Side-chain substitutions in a minibinder against a Sistotremastrum Reelin domain-containing protein

Target sequence: MFSKIFITFIAAVAVTAQGIESGTLTQYTTIPSSFTCGDASGDGPVIAVSPDMLEEFGCGHTVTVFFGTGASATSATATIGQLDTGITSLGNIKGPIILFTALGATGPGPISVTWEP

Starting binder, 93 residues: MSLLERLEETLRLFEELYDMAREEDKPMVQKHVDLSRAVTESFRRLEESGELSEEMRREFEEAAEILRSLVERMKAAVERHLRLAARRALKSQ

Backbone model:
Amino acid sequence: MFSKIFITFIAAVAVTAQGIESGTLTQYTTIPSSFTCGDASGDGPVIAVSPDMLEEFGCGHTVTVFFGTGASATSATATIGQLDTGITSLGNIKGPIILFTALGATGPGPISVTWEP
Amino acid sequence: MSLLERLEETLRLFEELYDMAREEDKPMVQKHVDLSRAVTESFRRLEESGELSEEMRREFEEAAEILRSLVERMKAAVERHLRLAARRALKSQ
């Protein structure tokens, strides 16, 4: 009989536990009436990022956001569409309540997340 | 390149990335170093003892590909953070 469970478990934990960016997700206090990226904001939920991250990835870029660790981690997709100059840590993001719900979390945060750009 | 050599090279890369990572990211990078080391040592032990079945070898091949993907993603993030830090330094002058 095999060590398959051990090897697969190690690899699965590493893959499913995290995106490569790490920070906090905080809920929008007021959802913008128009996003910085406008029609280029993607399919959403639309997240706000730091100026550096908006410049790096651009409007409409799809990310995967992870909440929790290990086998119970959840994930959801989001798109970059809002600039927030108040975000100074590269890994910090803001998002709407529907992103929290998709992750199995409640607002307003901050909650610890990782995300894969 | 042999499977052991691939695992050892990936581990070496994670260790280099640990040195380059932001302080806030080092615990996460250390977790990957520890994972990569554990997989490499398990493979080495089983290969040396002759206990490595063909099915186990296939599982280690899969793990090696996952670890390689992780190290390439982490390299991209570390290089991005270094690039962005350099850009911020120029803007502050």

The site on this Reelin domain-containing protein combines acidic side chains with hydrophobic ones, and the binder meets it with helix 3. Binder Arg83, Arg87 and Arg88 form salt bridges with target Glu56, Glu55 and Asp52, respectively, while binder Leu84 rests against target Asp52 and Leu90. Binder Arg80 pairs with target Glu21 and lies against target Glu56 and Phe57. Binder His81 hydrogen-bonds to the same Glu21 and touches target Leu90. Earlier in the helix, binder Met74 and Ala77 cover target Ile20, and binder Arg73 pairs with target Glu116.

All structures and outcomes here are computed predictions, untested by experiment. Every substitution is made in the binder, on the running best, which at first is the starting design.

1. Q: Would swapping the running best for the Lys31→Arg mutant improve predicted binding? A: No, it is a lateral change. Neither side chain makes a lasting contact with the target from this helix 2 position, and the positive charge is preserved, so the interface has little to respond to. Lys31 stays.

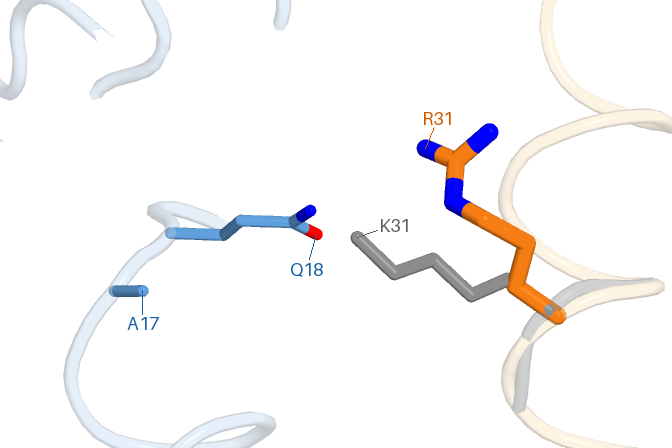
Lys31→Arg, with the old side chain in gray, the new one in orange, and target Ala17 and Gln18 in blue. Each close-up shows one of several predicted models, with close polar atoms joined by dashes; the text counts only contacts that most of the models share.

2. Q: Would you keep the Met56→Leu mutant or drop it? A: Either way; predicted binding hardly shifts. On helix 3, methionine has no stable partner, whereas leucine reaches target Ile5. The two hydrophobic side chains are compatible, but their contact appears to add little, and Met56 stays.

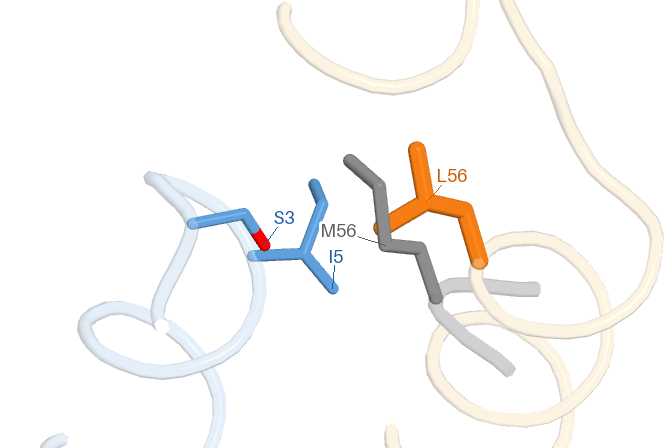
Met56→Leu, shown with target Ser3 and Ile5.

3. Q: Is predicted binding diminished in the Leu35→Ile mutant? A: No, it is about the same. Leucine has no consistent contact from this helix 2 position, while isoleucine meets target Ala11 and Val15. The binder also shifts, bringing its Met28 against target Ile20. Extra hydrophobic contacts in an altered pose need not make a better design, and Leu35 stays.

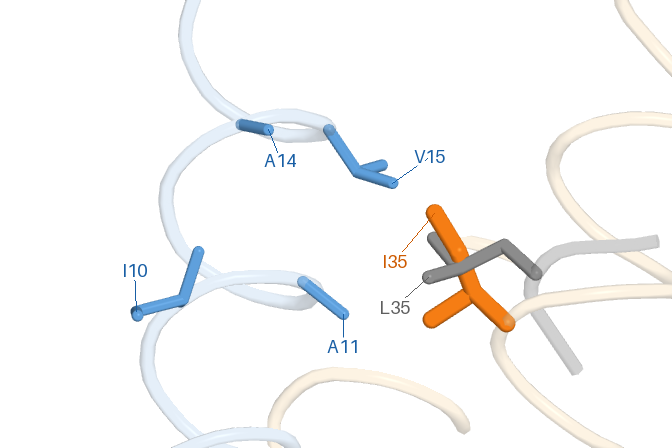
Leu35→Ile, shown with target Ile10, Ala11, Ala14 and Val15.

4. Q: True or false: Arg80→Phe would cost the binder some of its predicted binding. A: False; modelled binding is retained. Arginine's salt bridge to target Glu21 and its contact with target Phe57 disappear, but the ring still lies against target Glu56 and adds target Met53. Packing by a broad, flat side chain plausibly offsets the lost charge pair. With no net gain, Arg80 stays.

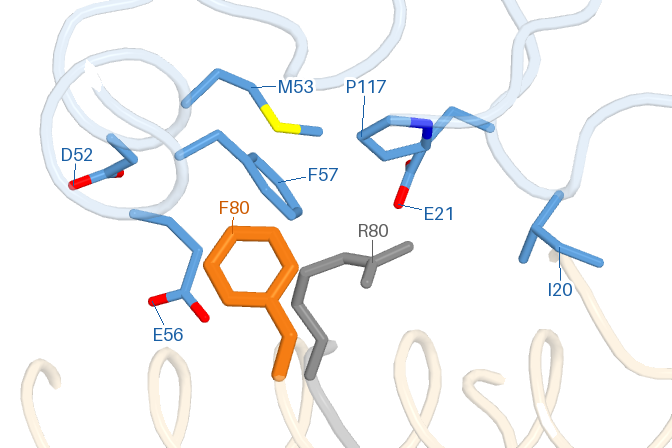
Arg80→Phe, shown with target residues including Glu21, Met53, Glu56 and Phe57.

5. Q: Would one anticipate the Arg83→His mutant to bind less well than the running best? A: Yes, weaker binding is predicted. Arginine reaches from helix 3 to form a salt bridge with target Glu56. Histidine is shorter and mostly neutral, so it probably cannot replace that link. The mutant cannot be placed reliably on the target, so this reasoning rests on the old contact alone. Arg83 stays.

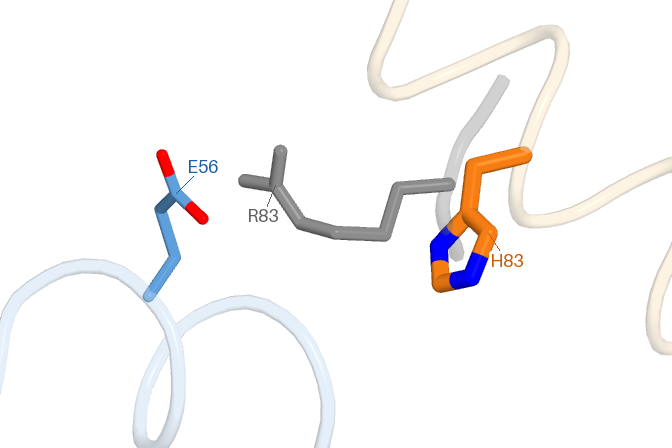
Arg83→His, shown with target Glu56.

6. Q: Gain, loss or no change from Arg80→Lys? A: A large predicted loss. Arginine engages target Glu21, Glu56 and Phe57, whereas lysine yields no trustworthy arrangement of the complex. Since neutral phenylalanine is tolerated here and positive lysine is not, shape seems to matter more than charge. Arginine and phenylalanine both end in a flat group that lysine lacks. Arg80 stays.

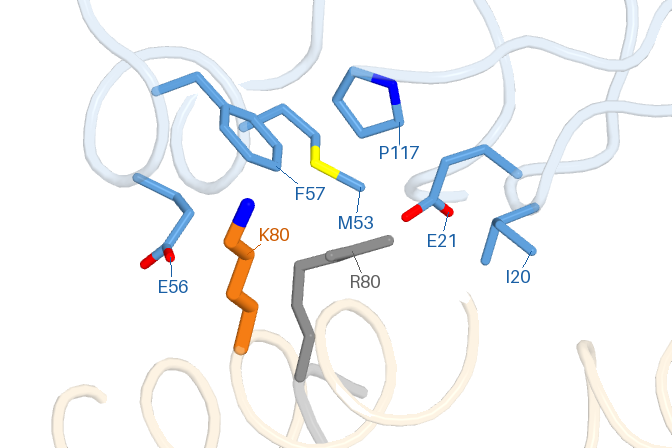
Arg80→Lys, shown with target residues including Glu21, Met53, Glu56 and Phe57.

7. Q: Would replacing the running best with the Lys91→Tyr mutant improve predicted binding? A: No, it is a sideways move. Near the end of helix 3, lysine only grazes target Asp52, and tyrosine finds no regular partner. There seems to be little to lose here, and the ring adds nothing evident. Lys91 stays.

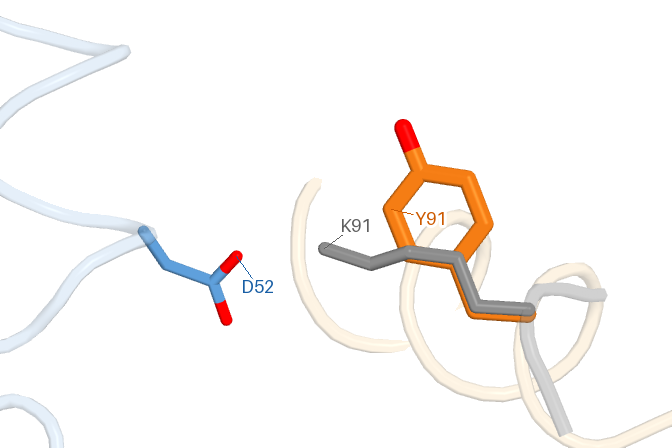
Lys91→Tyr, shown with target Asp52.

8. Q: Would you keep or drop Ala77→Val? A: Either would do; computed binding is much the same. Both residues sit against target Ile20 from helix 3. With valine, binder Arg73 gains contact with that isoleucine while binder Met74 loses it. Binder Arg80 also reaches target Met53, and binder Lys91 pairs with target Glu55. The added bulk appears to rearrange contacts without net benefit, so Ala77 stays.

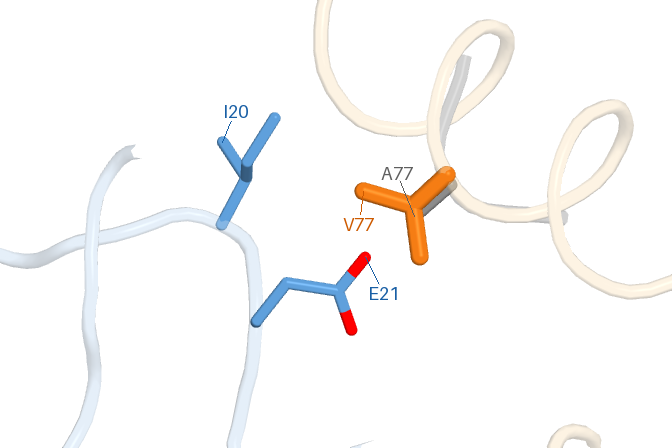
Ala77→Val, shown with target Ile20 and Glu21.

9. Q: Is modelled binding diminished in the Leu84→Ile mutant? A: No; it is predicted to be greatly enhanced. Isoleucine keeps leucine's contacts with target Asp52 and Leu90 and adds target Glu56. One turn along helix 3, binder Arg87 gains a salt bridge to that glutamate too. Leucine and isoleucine are the same size, so branching closer to the backbone may let the helix settle more comfortably against the acidic patch. This mutant becomes the running best.

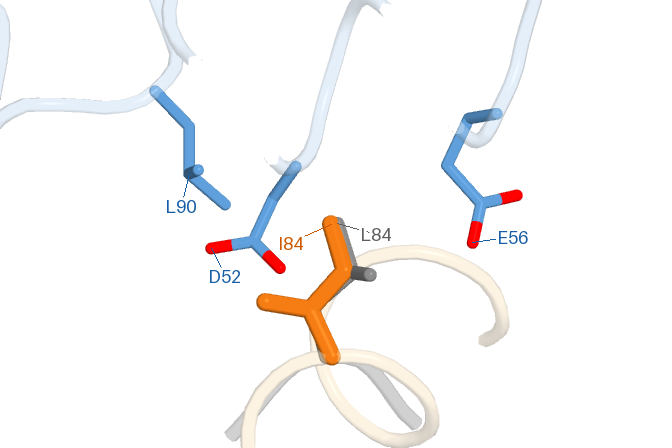
Leu84→Ile, shown with target Asp52, Glu56 and Leu90.

10. Q: True or false: Arg87→His would cost some predicted binding. A: True, computed binding weakens. In the running best, this arginine forms salt bridges with target Asp52, Glu55 and Glu56, and histidine holds none of them. The binder moves, separating its Leu35 from target Ala11 and its Ile84 from target Glu56, although its Arg88 gains a hydrogen bond to the backbone of target Thr88. The lost charge pairs and the movement may both contribute. Arg87 stays.

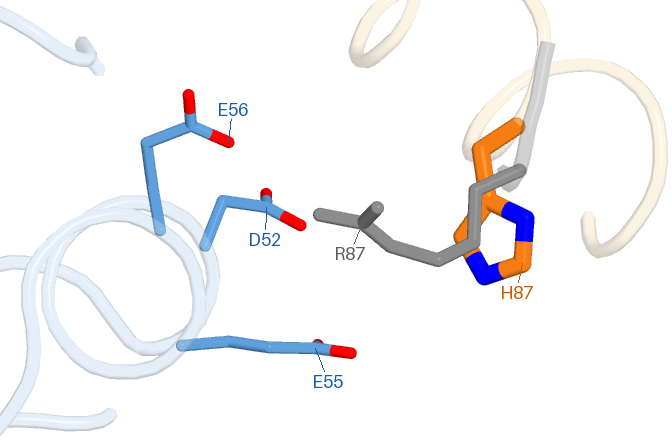
Arg87→His, shown with target Asp52, Glu55 and Glu56.

11. Q: Would one expect the Arg83→Trp mutant to bind less well than the running best? A: Yes, far weaker binding is expected. Tryptophan gives up the salt bridge to target Glu56 and establishes no contact in return, and binder Ile84 loses touch with that glutamate as well. Neither histidine nor tryptophan replaces arginine here, which suggests a need for a long, positively charged side chain. Arg83 stays.

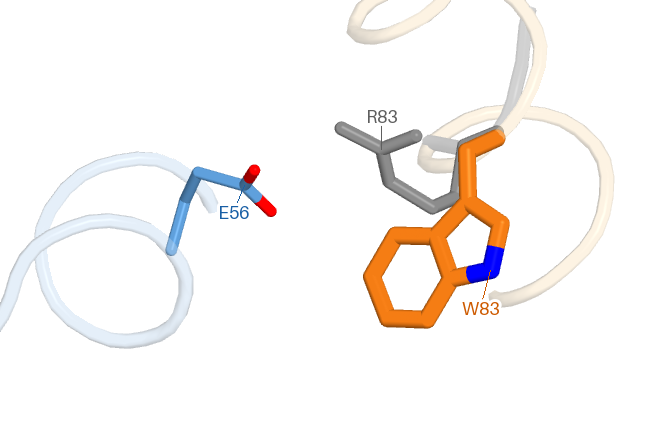
Arg83→Trp, shown with target Glu56.

12. Q: Gain, loss or no change from His32→Asn? A: No appreciable change is predicted. Histidine on helix 2 just brushes target Gln18, and asparagine has no lasting contact. As the pose adjusts, binder Leu35 trades target Ala11 for Val13, and binder Met56 and Phe60 meet target Phe2 and Phe6, respectively. Contacts with the target's hydrophobic N-terminal stretch again seem to count for little. His32 stays.

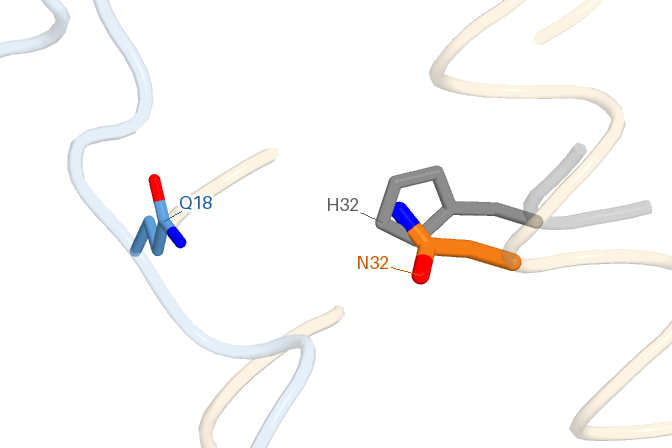
His32→Asn, shown with target Gln18.

13. Q: Would swapping the running best for the Arg87→Gln mutant improve predicted binding? A: No, it is a lateral change. Glutamine loses the salt bridges to target Asp52, Glu55 and Glu56. As with histidine, binder Ile84 leaves target Glu56 and binder Arg88 bonds to the backbone of target Thr88. Those lost bridges alone therefore cannot explain the histidine setback. Glutamine may fare better because it suits a helix and leaves the pose in place. Arg87 stays.

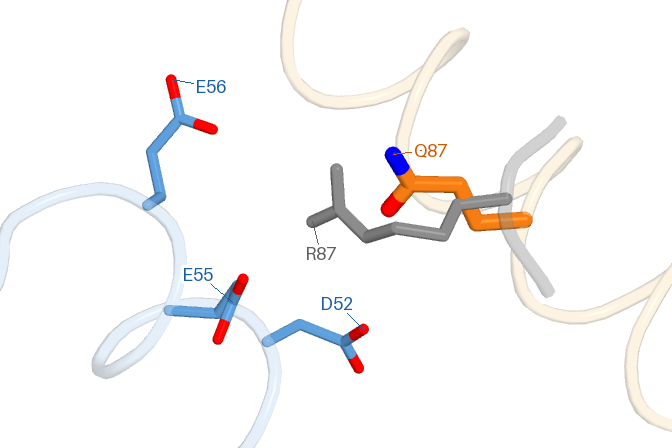
Arg87→Gln, shown with target Asp52, Glu55 and Glu56.

14. Q: Would you keep the Ile84→Ala mutant or drop it? A: Keep it; predicted binding improves. Alanine still touches target Asp52 and Leu90, though no longer Glu56. Binder Arg80 now packs against target Met53 and binder His81 against target Glu21, while binder Arg87 loses its salt bridge to target Glu55. A small, helix-favoring residue may let its neighbors seat better. The order of alanine over isoleucine over leucine suggests that bulk far from the backbone is a hindrance here. Ala84 is carried forward.

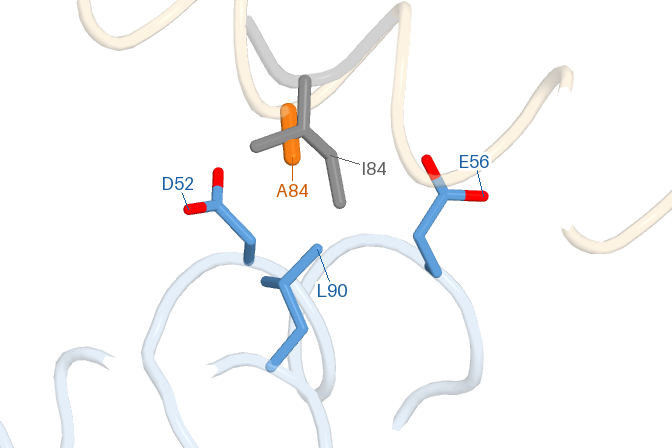
Ile84→Ala, shown with target Asp52, Glu56 and Leu90.

15. Q: Is predicted binding diminished in the Met74→Val mutant? A: No; modelled binding is enhanced. Methionine on helix 3 lies against target Ile20, which the shorter valine only skims, and binder Arg87 gains a packing contact with target Glu55. These contacts do not clearly explain the gain, though removing a long, flexible side chain may ease the fit. Val74 joins Ala84 in the running best.

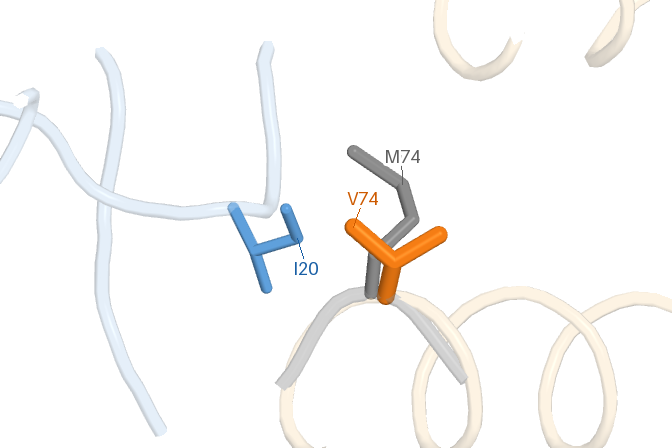
Met74→Val, shown with target Ile20.

16. Q: True or false: Arg45→Met would cost the binder some predicted binding. A: False; computed binding is retained. Neither residue keeps up a contact with the target from this helix 2 position, so exchanging a charge for a hydrophobic side chain apparently makes little difference. Arg45 stays.

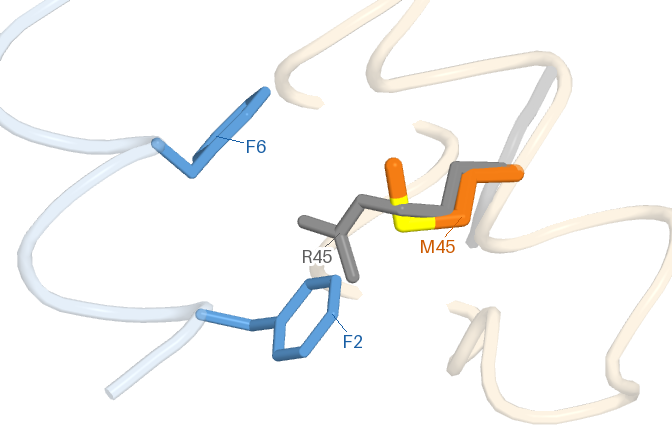
Arg45→Met, shown with target Phe2 and Phe6.

The best design overall is the Met74→Val/Leu84→Ala mutant of the starting binder. It is predicted to bind far better than the start, and its interface is modelled with confidence.

Final sequence: MSLLERLEETLRLFEELYDMAREEDKPMVQKHVDLSRAVTESFRRLEESGELSEEMRREFEEAAEILRSLVERVKAAVERHLRAAARRALKSQ

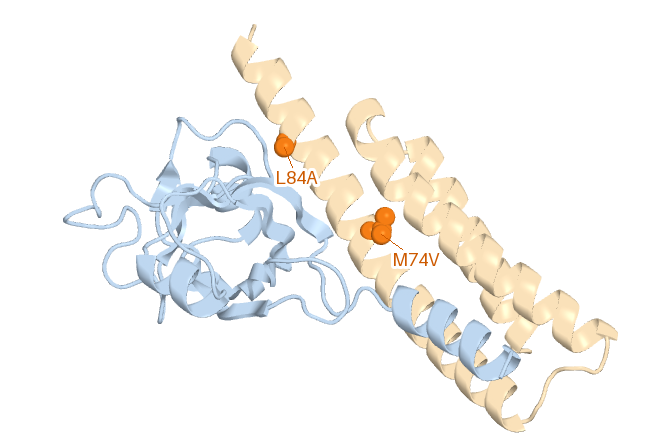
The whole final complex, with the target in pale blue, the binder in pale orange, and the side chains of binder Val74 and Ala84 as orange spheres.

For this target, the predictions favor a helix that sets arginines against acidic residues, with compact side chains between them. Binder positions 80 and 83 show the largest losses. Position 83 favors arginine, reaching target Glu56, and position 80 favors a large side chain with a flat end, arginine or phenylalanine, against target Met53 and Glu56. Of the residues tried, alanine does best at binder position 84, facing target Asp52 and Leu90. Near target Ile20, binder position 74 prefers valine to methionine, and position 77 accepts alanine or valine.

Binder Arg73, His81 and Arg88 supply polar links to target Glu116, Glu21 and Asp52, respectively, though no mutant tests their importance. The predictions argue against lysine at binder position 80, histidine or tryptophan at 83, leucine at 84, and histidine at 87, where arginine and glutamine both serve. They show no reward for the helix 2 substitutions tried, or for added contacts with the target's N-terminal stretch.